The target is a DUF6881 domain-containing protein from Flavobacterium: MKYYKINWTHEFIEEPFLVFIEINENGFEEKKIEFYKDSVIKIASNDFERETFLNPDKFYIEDYNYQSYKERISAVEISKIYFNMEWEKAIHMQCTNMPL

The starting binder is a nanobody, numbered sequentially along its chain: QVQLVESGGRLVQTGGSLRLSCAASGDDFRKTVLGWFRQAPGKEREFVAAISRDGRVTYYADSVAGRFTISRDNAKNTVALQMNSLKPEDTAIYYCAASYIRLREGPYRYWGQGTQVTVSS

Backbone model:
Amino acid sequence: MKYYKINWTHEFIEEPFLVFIEINENGFEEKKIEFYKDSVIKIASNDFERETFLNPDKFYIEDYNYQSYKERISAVEISKIYFNMEWEKAIHMQCTNMPL
Amino acid sequence: QVQLVESGGRLVQTGGSLRLSCAASGDDFRKTVLGWFRQAPGKEREFVAAISRDGRVTYYADSVAGRFTISRDNAKNTVALQMNSLKPEDTAIYYCAASYIRLREGPYRYWGQGTQVTVSS
Repeated sequence: MKYYKINWTHEFIEEPFLVFIEINENGFEEKKIEFYKDSVIKIASNDFERETFLNPDKFYIEDYNYQSYKERISAVEISKIYFNMEWEKAIHMQCTNMPL
Repeated sequence: QVQLVESGGRLVQTGGSLRLSCAASGDDFRKTVLGWFRQAPGKEREFVAAISRDGRVTYYADSVAGRFTISRDNAKNTVALQMNSLKPEDTAIYYCAASYIRLREGPYRYWGQGTQVTVSS
């Protein structure tokens, strides 16, 4: 398993500005956390794809190195511990934001 | 995998209108951001327009803003580009593109073969 933090600078109201992903040994996403403006958080895993989706393509870090006039994206590898802390925080936020 | 096929490119007069269509096949069309790019002879391919996965948010290059409209139909797996007030500088091969990464102007992984648009004086 490998873990990545993706920073995405843009003015698109409906896209996340920060994304965390877990990548399996075959290079595919297994968990994703998306942080949106106004404190909205969306998550996806193999068992849960309601508000956002796992990318069905193989992950290549070079696809996350782009800059234009309107957007910039970069990705860095992070530790499992750092990802798991963010994942557990996101799960708690989902439980709080889903009152039933 | 996504497969894309453009249609609708032809010769039109300056000030005319034209609608391009792109048919997609494959799984997970709803999970893609869709875009249109164009390439004039001897120039680099350039961004034209993009549309969000649900079709609610659109983005345009400054050179086409107010003249072009991108739309998508997720039930029919299509994306379209309505081009109004066409100028000779709009002459290019137009490409439909799709991405799961959701960058608007950034790298797209899936591309159509292109359709030629020629705008005459």

All structures and binding changes described here are computed predictions, not measurements.

## Variant 1

Q: What does V33K + Y110N, in the binder's CDR1 and CDR3, do to the starting design, our first baseline?

A: It is predicted to impair binding. N110 keeps the hydrogen bond to target D57 but loses the ring's packing against it. K33 finds no stable partner, and CDR3 loses contacts with target Y66.

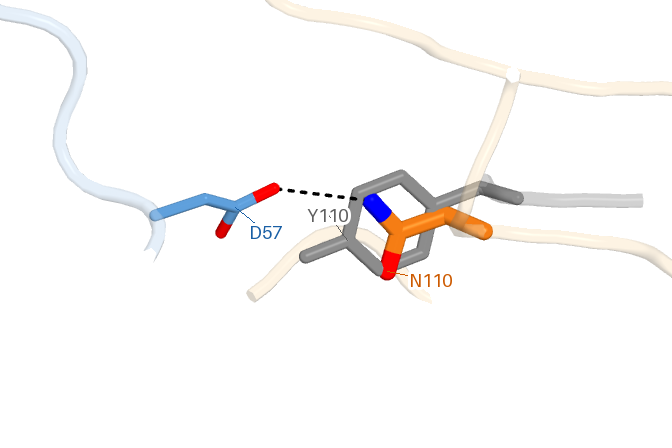
Y110N beside target D57, with the old side chain gray, the new one orange and target residues blue. Each close-up shows one of several predicted models, with close polar atoms joined by dashes; the text counts only contacts that most of the models share.

## Variant 2

Q: How does L103V + R109N, both in CDR3, fare?

A: Predicted binding is reduced. The shorter V103 still meets target W8, E71 and I73 but no longer reaches Y66. Neutral N109 gives up arginine's salt bridges to target D57 and D63, so both reach and charge may matter.

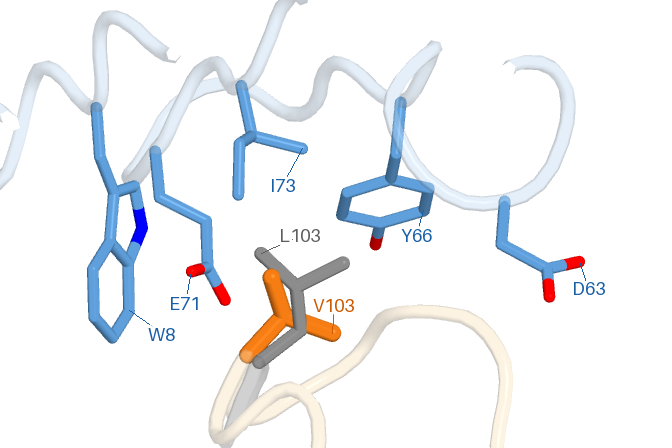
L103V among target W8, Y66, E71 and I73.

## Variant 3

Q: What follows from G106P + R109L in CDR3?

A: Predicted affinity falls sharply. Leucine cannot form salt bridges and only grazes target D57. P106 makes no lasting contact, and its rigid backbone may reshape the loop, since binder R104 moves toward the like-charged target K70.

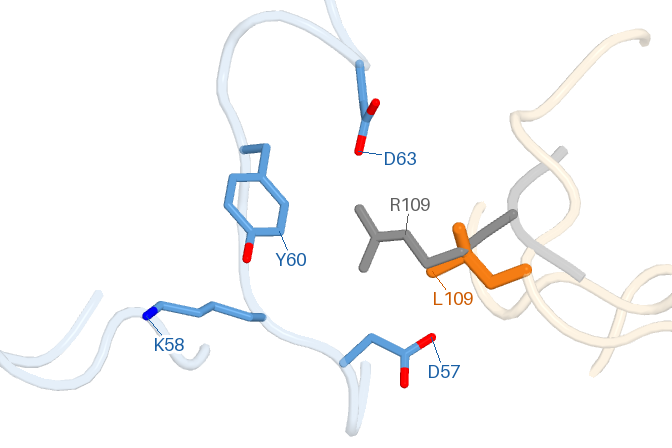
R109L near target D57, K58, Y60 and D63.

## Variant 4

Q: And Y100D + R109S in the same loop?

A: Predicted binding is greatly reduced, and no reliable pose emerges. In the baseline, binder Y100 rests on target N55, P56 and D57. Adding an acid there while removing R109's positive charge plausibly disfavors this acidic patch.

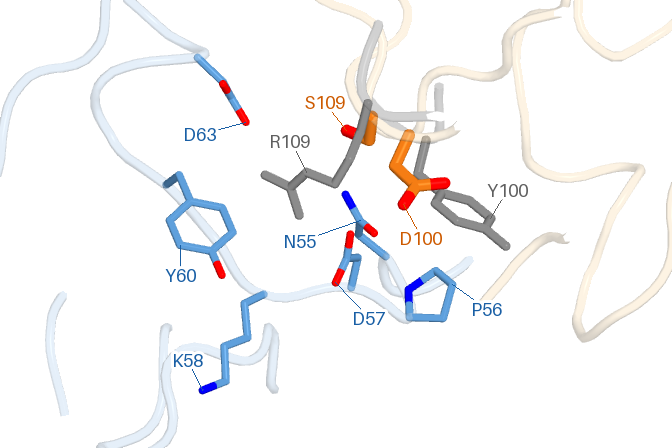
Y100D + R109S with target N55, P56, D57 and D63.

## Variant 5

Q: What about Y100F + G106D, again in CDR3?

A: The pair is predicted to impair binding. F100, lacking the hydroxyl, keeps target P56 and D57 but loses N55. D106 gains packing on target Y66, yet binder L103 and E105 lose contacts with target E71, perhaps because the loop needs glycine's flexibility.

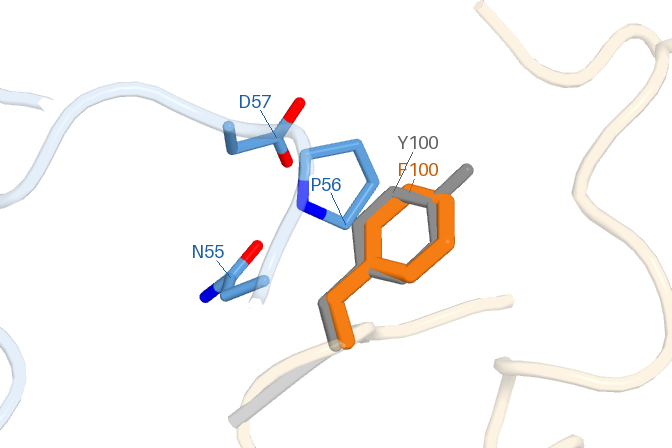
Y100F beside target N55, P56 and D57.

## Variant 6

Q: How does K31M + Y100M + G106N, spanning CDR1 and CDR3, compare?

A: Predicted affinity drops steeply. M31 lies against target F53 and P56 but forfeits lysine's salt bridge to E49. M100 loses target N55, and binder R109 lets go of target D57. N106's new packing on target Y66 apparently cannot compensate.

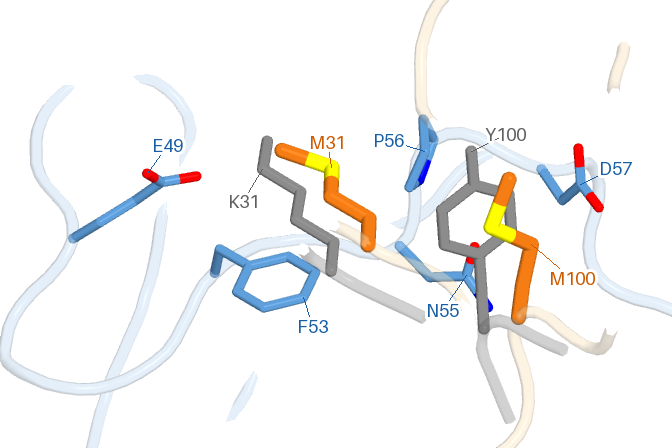
Y100M + K31M near target E49, F53, N55, P56 and D57.

## Variant 7

Q: What happens with V57R in CDR2 + G106Y in CDR3?

A: Predicted binding is reduced. R57 adds a salt bridge to target E14, and Y106 settles against target D63 and Y66. However, binder E105 loses its backbone hydrogen bonds to target Y66 and E71, and P107 leaves Y66. The bulky ring may displace its neighbors.

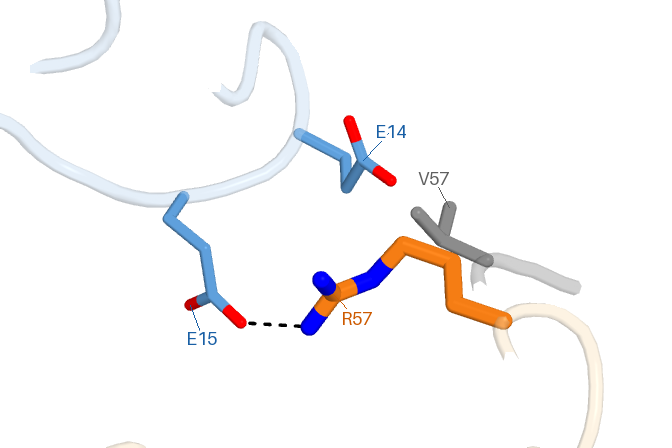
V57R beside target E14 and E15.

## Variant 8

Q: Where does D28N in CDR1 + R109K in CDR3 lead?

A: It is predicted to improve binding and becomes the baseline. N28 now packs against target P56, and shedding a negative charge may suit this acidic target. K109 retains only the salt bridge to target D57, while binder E105 gains one to target K70. Neither change is tested alone, so neither can take the credit.

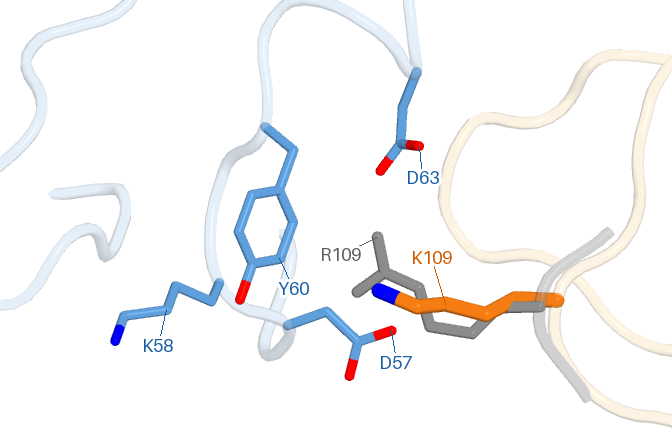
R109K near target D57, K58, Y60 and D63.

## Variant 9

Q: What does R30S + V57T + R104L, one change per CDR, do to this baseline?

A: Predicted affinity falls. S30 loses arginine's packing on target F53, and binder N28 leaves target P56. L104 keeps target F12 and the backbone hydrogen bond to E71 but gives up salt bridges to E14 and E15. T57 moves from target E14 to F12 and E15, hydrogen bonding to the latter.

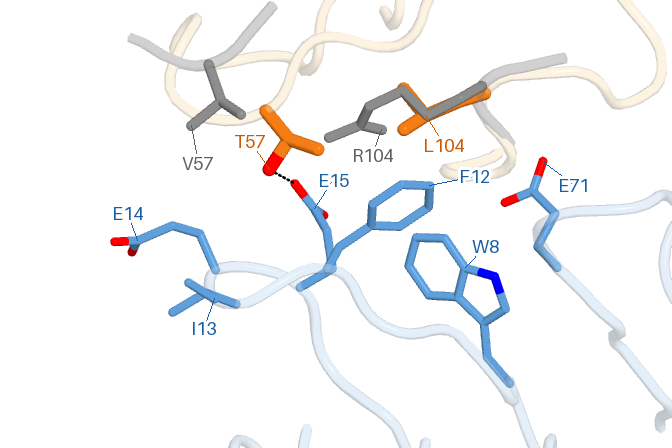
R104L + V57T with target F12, E14, E15 and E71.

## Variant 10

Q: And R30S + R104L + E105L, in CDR1 and CDR3?

A: Predicted binding is much reduced. S30 and L104 lose the same contacts as before, now without T57 to engage target E15. L105 packs on target S68 and K70 but cannot pair with K70's charge, and binder K109 loses its salt bridge to target D57.

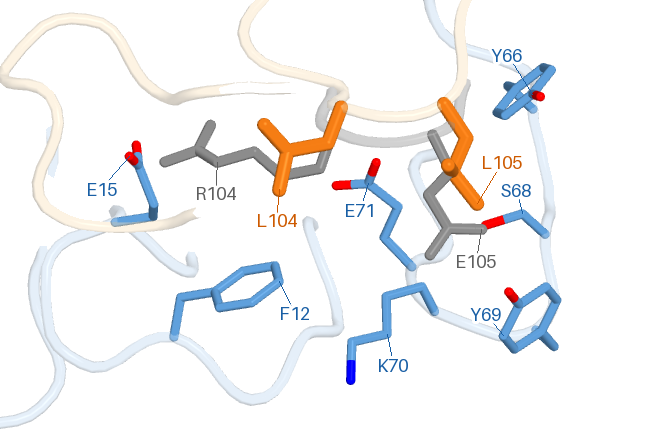
R104L + E105L with target F12, E15, S68, K70 and E71.

## Variant 11

Q: How does CDR3 respond to Y100K + I101V + P107V?

A: Predicted affinity falls greatly, and the complex cannot be modelled with confidence. In the baseline, binder Y100 covers target N55 to D57, I101 meets target D63 and Y64, and P107 rests on target Y66. Altering them together may remove too much fitted surface.

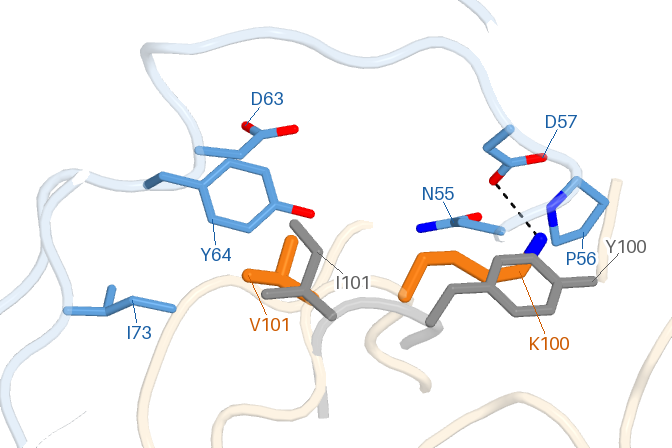
Y100K + I101V near target N55, P56, D57, D63 and Y64.

## Variant 12

Q: What comes of V57T in CDR2 + R102K in CDR3?

A: The pair is predicted to impair binding. K102 keeps target W8 and the salt bridge to E34, and gains P16 and Y36, but loses the bridge to E15. Arginine's broad charged tip may span these acids better. T57 hydrogen bonds to target E14 this time.

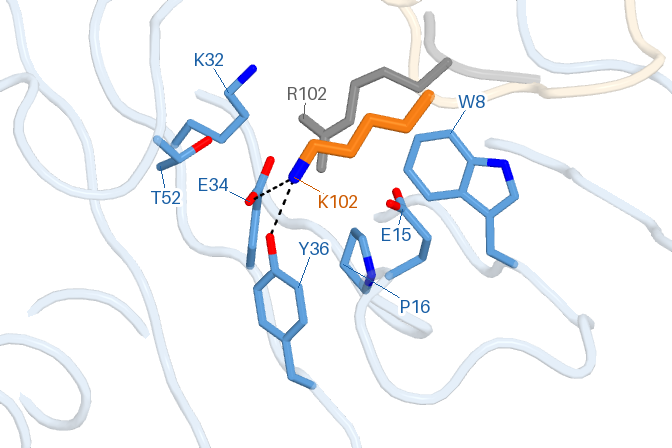
R102K among target W8, E15, P16, E34 and Y36.

## Variant 13

Q: What is the effect of L103M + P107M in CDR3?

A: Predicted binding is reduced. M103 leaves the site formed by target W8, Y66, E71 and I73, while M107 shifts from Y66 to I73. Branched leucine and rigid proline may seat the loop better than flexible methionines.

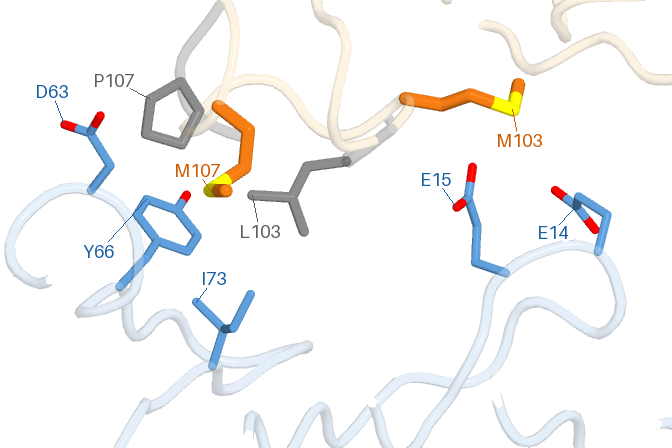
L103M + P107M near target E15, Y66 and I73, with the old binder overlaid on the new pose.

## Variant 14

Q: How does I101V + E105L, also in CDR3, turn out?

A: Predicted affinity falls sharply. The smaller V101 keeps target Y64 but loses D63. L105 lies against target Y69 and K70 without the salt bridge. Both variants carrying E105L fare poorly, which hints that a polar side chain suits this spot.

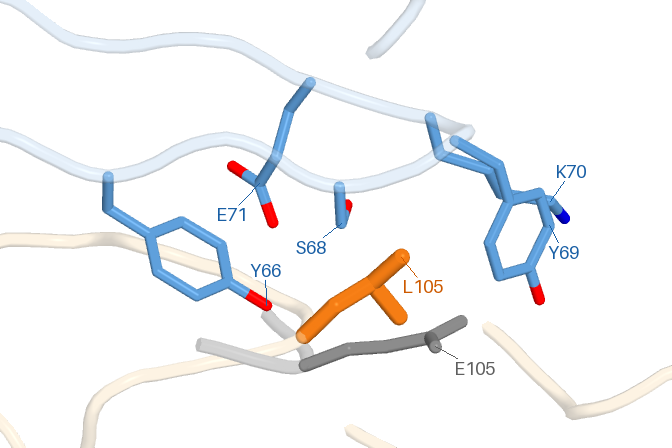
E105L beside target Y69, K70 and E71.

## Variant 15

Q: What about K31I + R102H + R104F, in CDR1 and CDR3?

A: These changes are predicted to impair binding. I31 stays on target F53, H102 on W8 and F104 on F12, but the salt bridges to target E49, E34, E14 and E15 disappear. H102's hydrogen bond to E15 is probably too little in return.

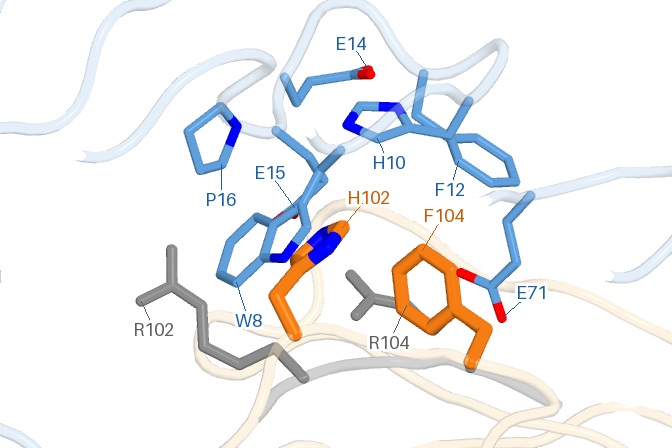
R102H + R104F with target W8, F12, E14, E15 and P16.

## Variant 16

Q: What does R53W + V57T + R104L, in CDR2 and CDR3, bring?

A: Predicted affinity rises, and this becomes the baseline. Binder W53 keeps the contact with target F53 and extends to E51. T57 and L104 both pack on target F12, and T57 hydrogen bonds to E15, which loses its salt bridge with position 104.

Variant 9 shares V57T + R104L but has S30 and R53 in place of R30 and W53. The difference therefore points to gaining the tryptophan, keeping R30, or both, each beside target F53.

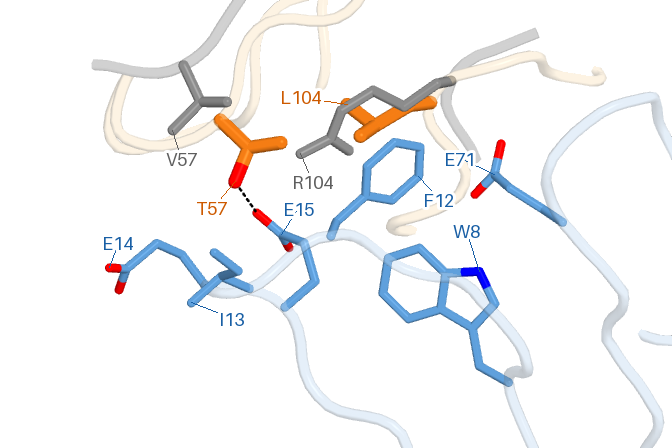
R104L + V57T with target F12, E14, E15 and E71.

## What the target wants

The best design carries D28N + R53W + V57T + R104L + R109K. Its interface is modelled with confidence, and its predicted binding is much improved over the start: QVQLVESGGRLVQTGGSLRLSCAASGDNFRKTVLGWFRQAPGKEREFVAAISWDGRTTYYADSVAGRFTISRDNAKNTVALQMNSLKPEDTAIYYCAASYIRLLEGPYKYWGQGTQVTVSS

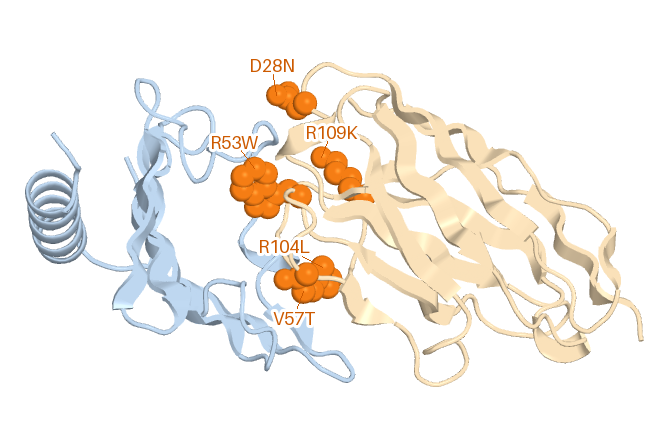
The final complex, with the target pale blue, the binder pale orange and side chains that differ from the start as orange spheres.

The predictions favor an interface carried mainly by CDR3, though changes always came in groups, so each position's role is an inference. Binder Y100, I101, L103 and P107 supply fitted packing on target P56, Y64, W8 and Y66, respectively. Positive side chains meet the target's acids: R102 at E15 and E34, K31 at E49, and lysine or arginine at binder position 109 for D57, which binder Y110 also hydrogen bonds. Binder E105 provides polar contacts along target S68 to E71.

Around this core, the predictions favor neutral N28 against target P56, large side chains at binder positions 30 and 53 by target F53, and, in that setting, T57 and L104 over target F12. They disfavor replacing binder G106 or Y100, shortening I101 or L103, putting leucine at 105, and removing the positive charge at 31, 102 or 109. New contacts are a poor trade when they appear to unseat the CDR3 loop.